The target was cobalt-precorrin-6y C5-methyltransferase from Enterobacteriaceae, possibly a single domain of it.

Target sequence: MIPGISAVQYLCARAGIDMNDMWLTSSHGRAVSFDALAAHRKVAMVTDGRCGPREIAAQLMARGKGHRWMVIGENLAMENERIHWLPVSAVEDEYEMNAVVILDER

Starting binder sequence: HHVSKRARELSREILELILRIAQPQPDGTFRVNLSGYGDAAALFRQLNEDEREYLARLAIENLEYDEAFMALMVIGWLAQ

Modelled complex:
């Protein structure tokens, strides 16, 4: 099991995303700032299931950011790992344990 | 067991570098800057396991919750 601490690094490596000039946030034990998620051109979050990709997408769309991309890493480093590249507007429900990166271009 | 004065000083220096690597921002996010990562890694390699545990405890005891979480994340990167 990869702890949430390494999930963003792993996702970026798998997806070819440069971590320099990325912003990080987490839903662990704190309320997520969706304004901060919307404000940064490249931002990552590790979630523990309290705030999933669909809620993040809805909050980004409410702020006019539906055009941005969400990279979703499900079950990272596990046998059932899946990595999605989706426009924020196309994000669905029901992702398993995940980390996300929000960015302006694919 | 005990952690030498030198190891405590190195741990404080490493922690400061870590907070530049995952730098707290006014909006509650952390900006990643890897320019000092190599320096932090070089110092981290000088620590044995007990001293690395001391570094982790230093982060937990001296930082706000989300800062400590992010510092532990960077410590995990350094340990890889």
């Amino acid at each position: 099991m990869i702890p949430g601490i390494s999930a963003v690094q792993y996702l970026c490596a798998r997806a070819g995303i440069d971590m320099n000039d990325m912003w990080l946030t987490s839903s662990h034990g704190r309320a997520v700032s969706f304004d901060a998620l919307a404000a940064h051109r490249k931002v990552a979050m590790v979630t523990d299931g309290r705030c999933g990709p669909r809620e993040i997408a809805a909050q980004l769309m409410a702020r006019g950011k539906g055009h941005r991309w969400m990279v979703i890493g499900e079950n990272l480093a596990m046998e059932n790992e899946r990595i999605h590249w989706l426009p924020v507007s196309a994000v669905e429900d029901e992702y398993e344990m995940n980390a996300v990166v929000i960015l302006d271009e694919r | 067991h005990h952690v030498s004065k030198r190891a405590r000083e190195l741990s404080r220096e490493i922690l400061e570098l870590i907070l530049r690597i995952a730098q707290p921002q006014p909006d509650g996010t952390f900006r990643v800057n890897l320019s000092g990562y190599g320096d932090a890694a070089a110092l981290f390699r000088q620590l044995n396991e007990d001293e690395r545990e001391y570094l982790a405890r230093l982060a937990i005891e001296n930082l706000e919750y989300d800062e400590a979480f992010m510092a532990l994340m960077v410590i995990g990167w350094l340990a890889q």

All structures and binding outcomes described here were computational predictions, and none was measured experimentally.

## Candidate 1

G28P+F30M+V32S altered a binder strand. G28 had no steady contact, F30 paired its backbone with target L24, and V32 packed against target M19, M22 and L24 while hydrogen-bonding to the D21 and M22 backbone. Predicted affinity fell sharply, and no reliable pose emerged. Proline may have distorted the strand, or serine removed needed hydrophobic packing.

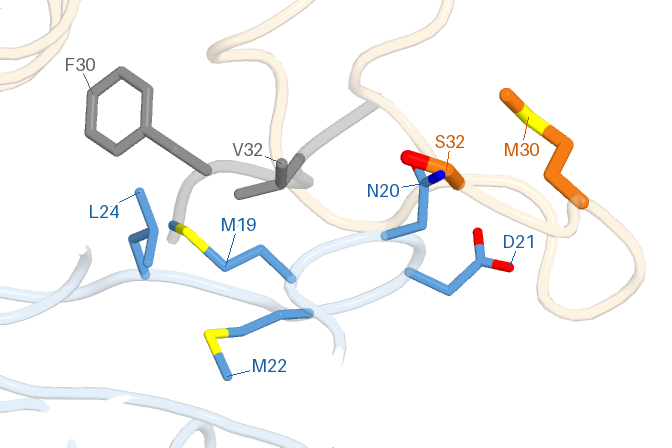
V32S and F30M near target M19, M22 and L24, with old side chains gray, new ones orange and target residues blue. Dashes in these pictures mark polar contacts in a single prediction; the discussion ignores those that don't recur across predictions.

## Candidate 2

In D27S+Y65R+M73S, the original residues had hydrogen-bonded to target H40, rested against target H28, and packed on target I5 and L24, respectively. The candidate was predicted to bind far more weakly. With its placement uncertain, the loss could not be assigned to any one substitution.

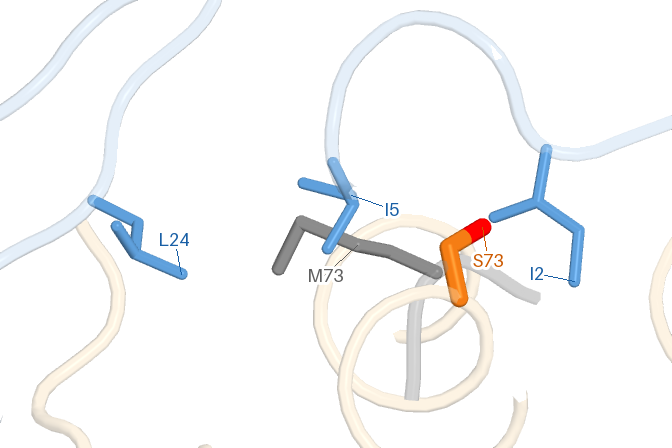
M73S near target I2, I5 and L24.

## Candidate 3

F30Y+E53R+M73S changed the residue paired with target L24, a glutamate without steady contact, and the methionine against target I5 and L24. This was a better predicted binder and became the best design so far.

Y30 kept the pairing, R53 made no steady contact, and S73 hydrogen-bonded to the backbone of target I5. Binder V74 and W77 gained packing on target I5 and S6, respectively, although V32 lost its bond to target D21. The smaller serine may have let the helix settle closer. M73S was evidently tolerable, casting suspicion on its companions in candidate 2.

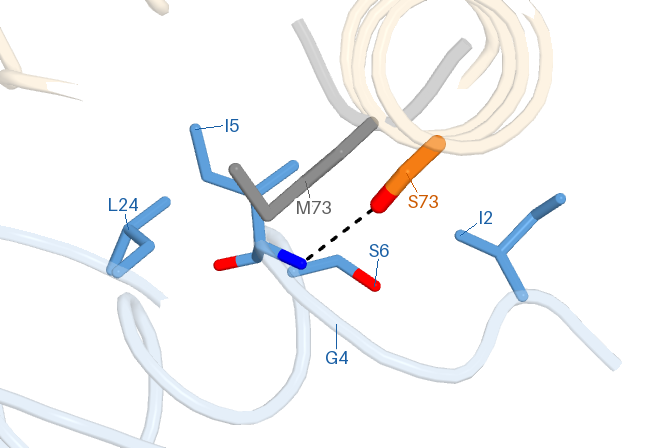
M73S near target G4, I5, S6 and L24.

## Candidate 4

Q25H+R31I+F69Y came next. Binder Q25 had grazed target W23, R31 had packed on W23 and formed a salt bridge with target D21, and F69 had lain against target P3 and H28. Binding was predicted to be much worse, with no dependable pose. Losing the salt bridge was a plausible cause, since isoleucine carries no charge.

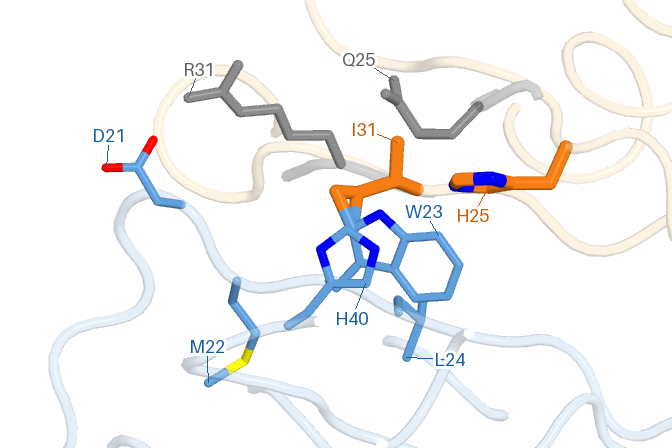
R31I and Q25H near target D21, W23 and H40.

## Candidate 5

D27L+F69L+Q80Y replaced the hydrogen-bond partner of target H40, the ring against target P3 and H28, and a glutamine that brushed target S6. The combination was expected to hurt greatly, and the binder could not be placed with confidence. Leucine may have been unable to replace either the polar contact or the flat aromatic surface.

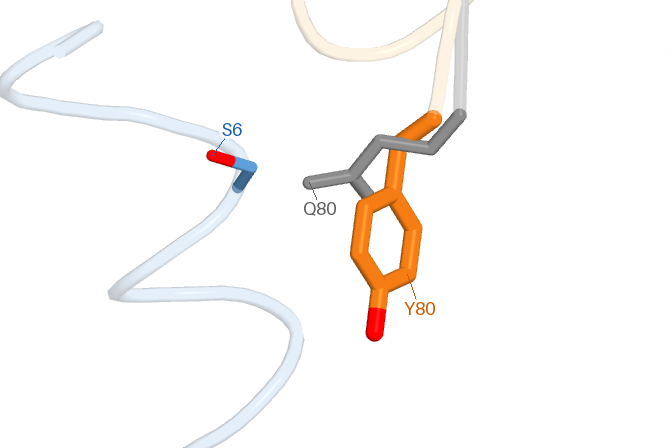
Q80Y beside target S6.

## Candidate 6

R31S+S73D+V74F changed the arginine engaging target D21 and W23, the serine bonded to the backbone of target I5, and the valine packed against I5. Predicted affinity dropped steeply, leaving no trustworthy pose. The salt bridge was again forfeited, and added charge and bulk may have crowded the helix.

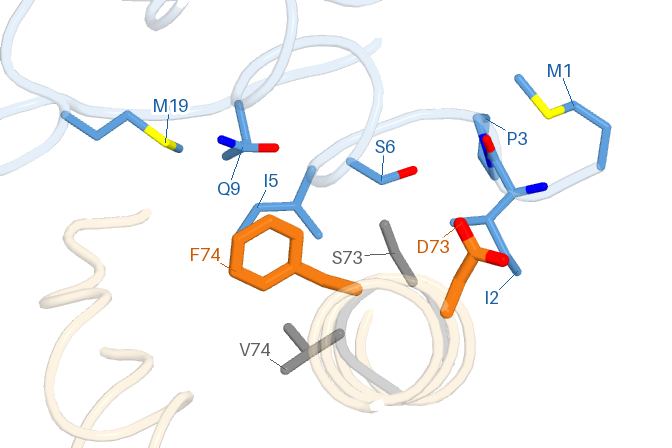
S73D and V74F near target P3, I5 and S6.

## Candidate 7

In D27E+F69L+V74Q, the outgoing residues had contacted target H40, P3 and H28, and I5, respectively. The result was a far poorer predicted binder with an unresolved pose. Glutamate preserved the charge at position 27, so its extra length or the reduced hydrophobic surface of the helix may have been responsible.

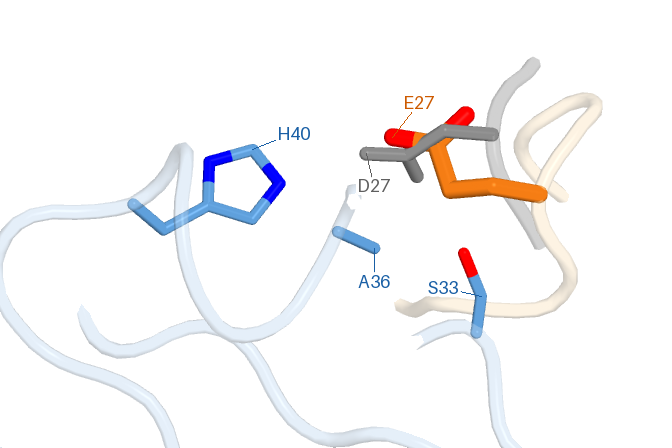
D27E near target S33, A36 and H40.

## Candidate 8

Y30E+L72E+Q80E placed glutamates at the residue paired with target L24 and at two that lightly touched target I2 and S6. This candidate was predicted to bind much more weakly, and no clear pose was found. Glutamate favors strands less than tyrosine does, and the added charges may have been costly to bury.

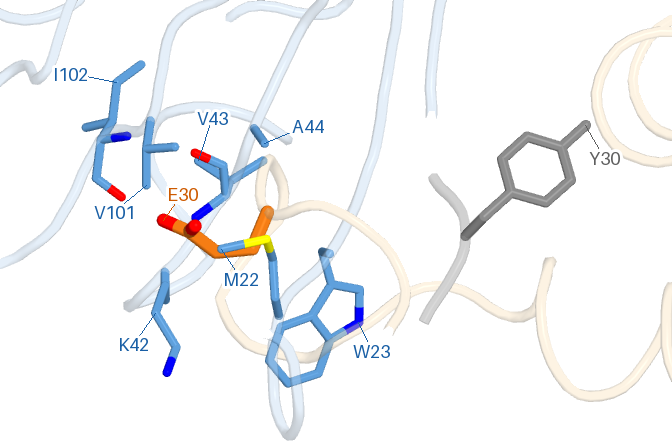
Y30E near target M22, W23 and V43.

## Candidate 9

L34G+G36H+F69Y altered a binder loop and helix. L34 had packed on target N20 and bonded to it through its backbone, G36 had no steady contact, and F69 had packed on target P3 and H28. Predicted affinity rose, making this the best design so far.

The pose shifted. Y69 packed on target S6 and V46 and hydrogen-bonded to S6 and the V8 backbone. G34 kept the N20 bond, while H36 made no steady contact. The helix traded its contacts with target I5 for bonds from S73 to target S6 and from the G76 backbone to target Q9, and V32 regained its bond to target D21. The tyrosine hydroxyl may have anchored this arrangement, although F69Y had not been sufficient in candidate 4.

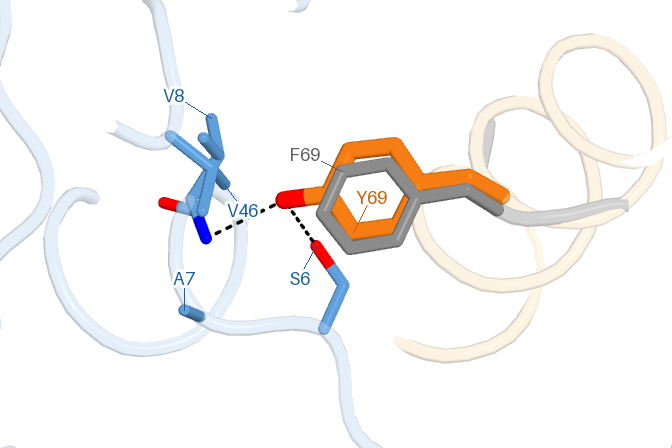
F69Y near target S6, V8 and V46.

## Candidate 10

R31I+S73L+G76S replaced the binder's partners for target D21 and W23, S6, and Q9, respectively. The changes were expected to hurt severely, and no convincing pose remained. Removing both a salt bridge and a hydroxyl bond probably stripped away too much polar anchoring.

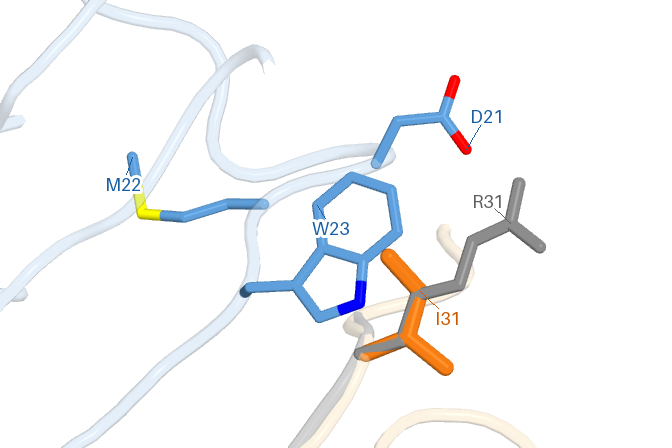
R31I near target D21, M22 and W23.

## Candidate 11

Y65Q+L72Q+S73L changed the ring against target H28, a leucine skimming target G4 and S6, and the serine bonded to S6. The candidate was predicted to bind far worse and lacked a reliable pose. Leucine could not supply the serine's hydrogen bond, and glutamine probably covered H28 less well than tyrosine.

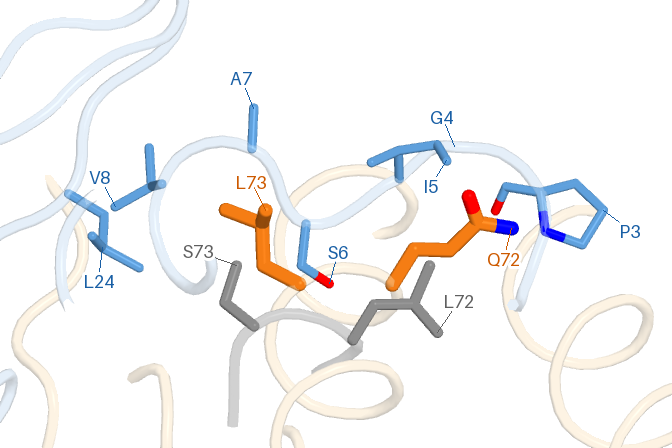
S73L and L72Q near target G4, I5 and S6.

## Candidate 12

Y65P+Y69E+M70L altered helix residues that had contacted, in turn, target H28; S6, V8 and V46; and L24 and T25. Predicted affinity fell heavily, and the binder's placement was uncertain. Proline may have disturbed the helix, while glutamate put a charge beside hydrophobic target side chains.

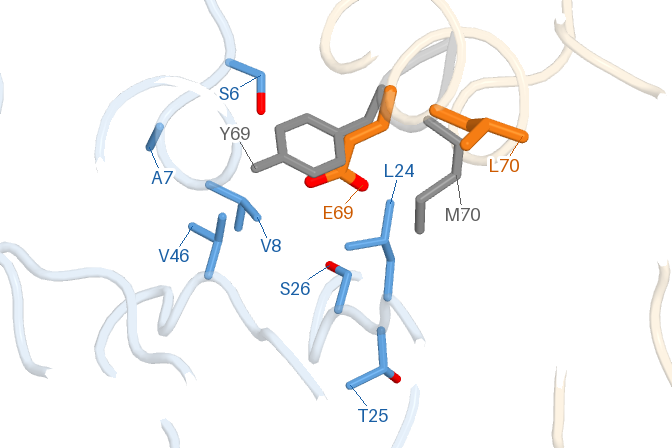
Y69E and M70L near target S6, V8, L24 and V46.

## Candidate 13

Y30F+Y69M+G76D changed the residue paired with target L24, the tyrosine against target S6, V8 and V46, and the glycine bonded to target Q9. It was a poorer predicted binder.

F30 kept the pairing, but M69 only grazed target I2 and D76 had no steady contact. The pose shifted, restoring helix contacts with target I5 at the expense of those from binder V32, G34 and Y65 to target D21, N20 and H28. This suggested that Y69, G76 or both had supported the newer arrangement.

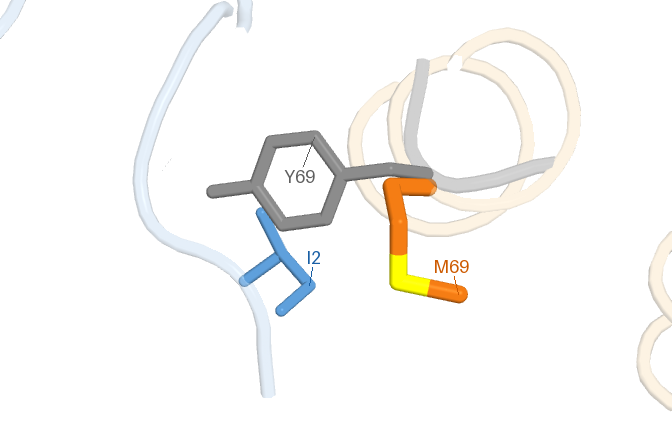
Y69M beside target I2.

## Candidate 14

In S73V+W77Y+Q80A, the serine had bonded to target S6, the tryptophan had packed on target M19 and N20, and the glutamine had bonded to target Q9 and touched A13. Much weaker binding was predicted, without a dependable pose. Losing two hydrogen-bonding side chains and shrinking the ring probably loosened the end of the helix.

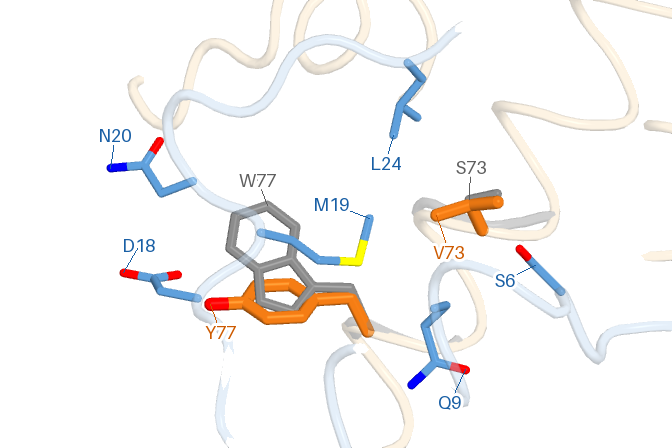
W77Y and S73V near target S6, M19 and N20.

## Candidate 15

R31M+G34L+L72M replaced the arginine engaging target D21 and W23, the glycine bonded to target N20, and the leucine that brushed target G4 and S6. The candidate was predicted to bind worse.

M31 still packed on target W23 but formed no salt bridge, L34 packed on target M19 instead of bonding to N20, and M72 had no steady contact. In the shifted pose, binder Y69 left target V46 for H28, and S73 and V32 lost their bonds to target S6 and D21. Methionine appeared to reproduce only the nonpolar part of the arginine's role.

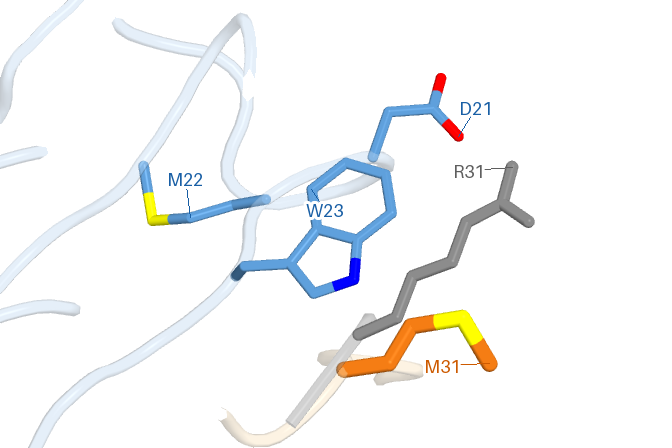
R31M near target D21, M22 and W23.

## Candidate 16

Y30F+Y69F+S73L removed three hydroxyls. Y30 had paired with target L24 through its backbone, Y69 had contacted target S6, V8 and V46, and S73 had bonded to S6. Predicted affinity fell sharply, and no pose could be trusted. Both phenylalanines had been tolerated in the starting design, so leucine at 73, or the joint loss of bonds to S6, seemed the likelier cause.

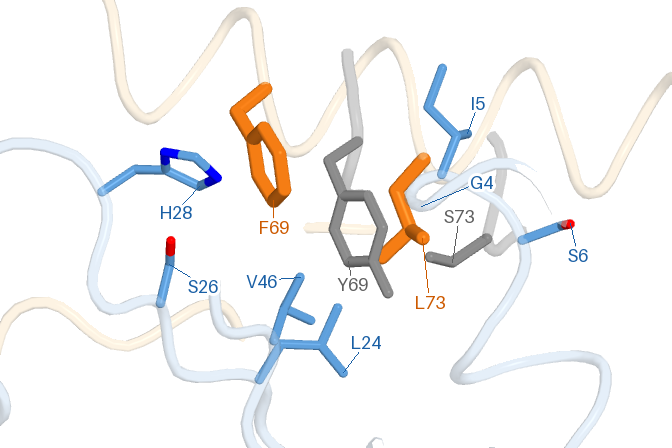
Y69F and S73L near target S6, H28 and V46.

## Candidate 17

R20K+Y37R+M70A changed two binder residues without steady contacts and the methionine packed on target L24 and T25. This candidate was predicted to bind far more tightly and became the best design so far.

K20 and R37 made no steady contacts either, and A70 only grazed target L24. The contacts did not explain the gain. Alanine may have relieved crowding, but effects of the other substitutions on the binder's fold could not be excluded.

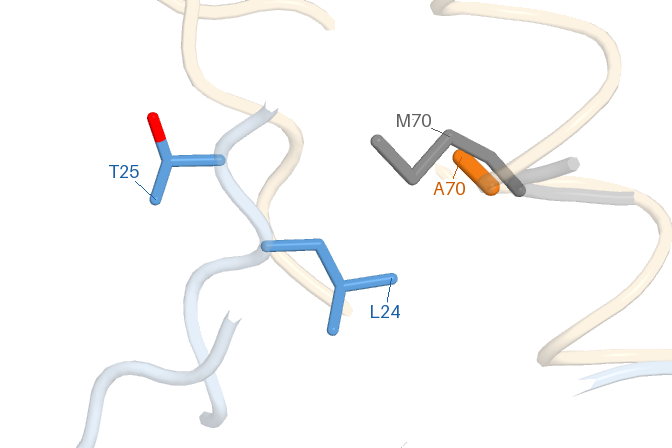
M70A beside target L24 and T25.

## What the target favored

Candidate 17 was the best design overall, combining the substitutions of candidates 3, 9 and 17. It had a confidently modelled interface and was a far better predicted binder than the starting design.

Final binder sequence: HHVSKRARELSREILELILKIAQPQPDGTYRVNGSHRGDAAALFRQLNEDERRYLARLAIENLEYDEAYAALSVIGWLAQ

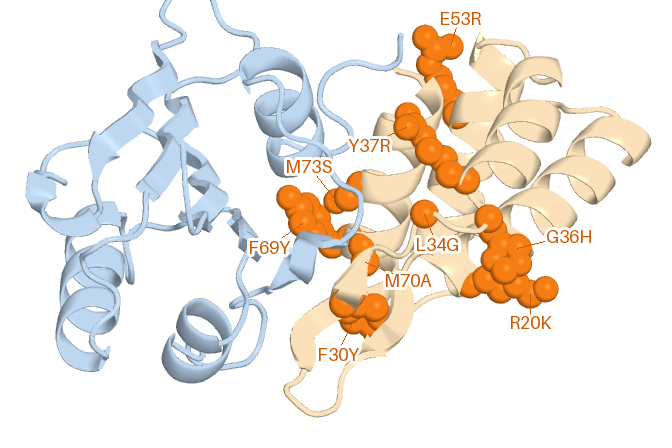
The final complex, with the target pale blue, the binder pale orange and side chains that differ from the start as orange spheres.

The predictions favored a binder strand paired with the target's D21–L24 backbone, carrying an aromatic residue at 30, arginine at 31 for target D21 and W23, and hydrophobic valine at 32 for target M19 and L24. On either side, binder D27 bonded to target H40, and the G34 backbone to target N20.

On the helix, they favored large rings interspersed with small residues. Binder Y65 packed on target H28, Y69 on target V8 and V46, and W77 on target M19 and N20, with alanine at 70, serine at 73 bonding to target S6, and glycine at 76. Binder D66 engaged target S26 and R30, and Q80 bonded to target Q9.

The predictions disfavored candidates that removed the charge at 31, replaced S73 with leucine, valine or aspartate, lost the ring at 65 or 69, altered D27, or put proline into the strand or helix. Because substitutions were always tested in combination, each of these preferences remained an inference.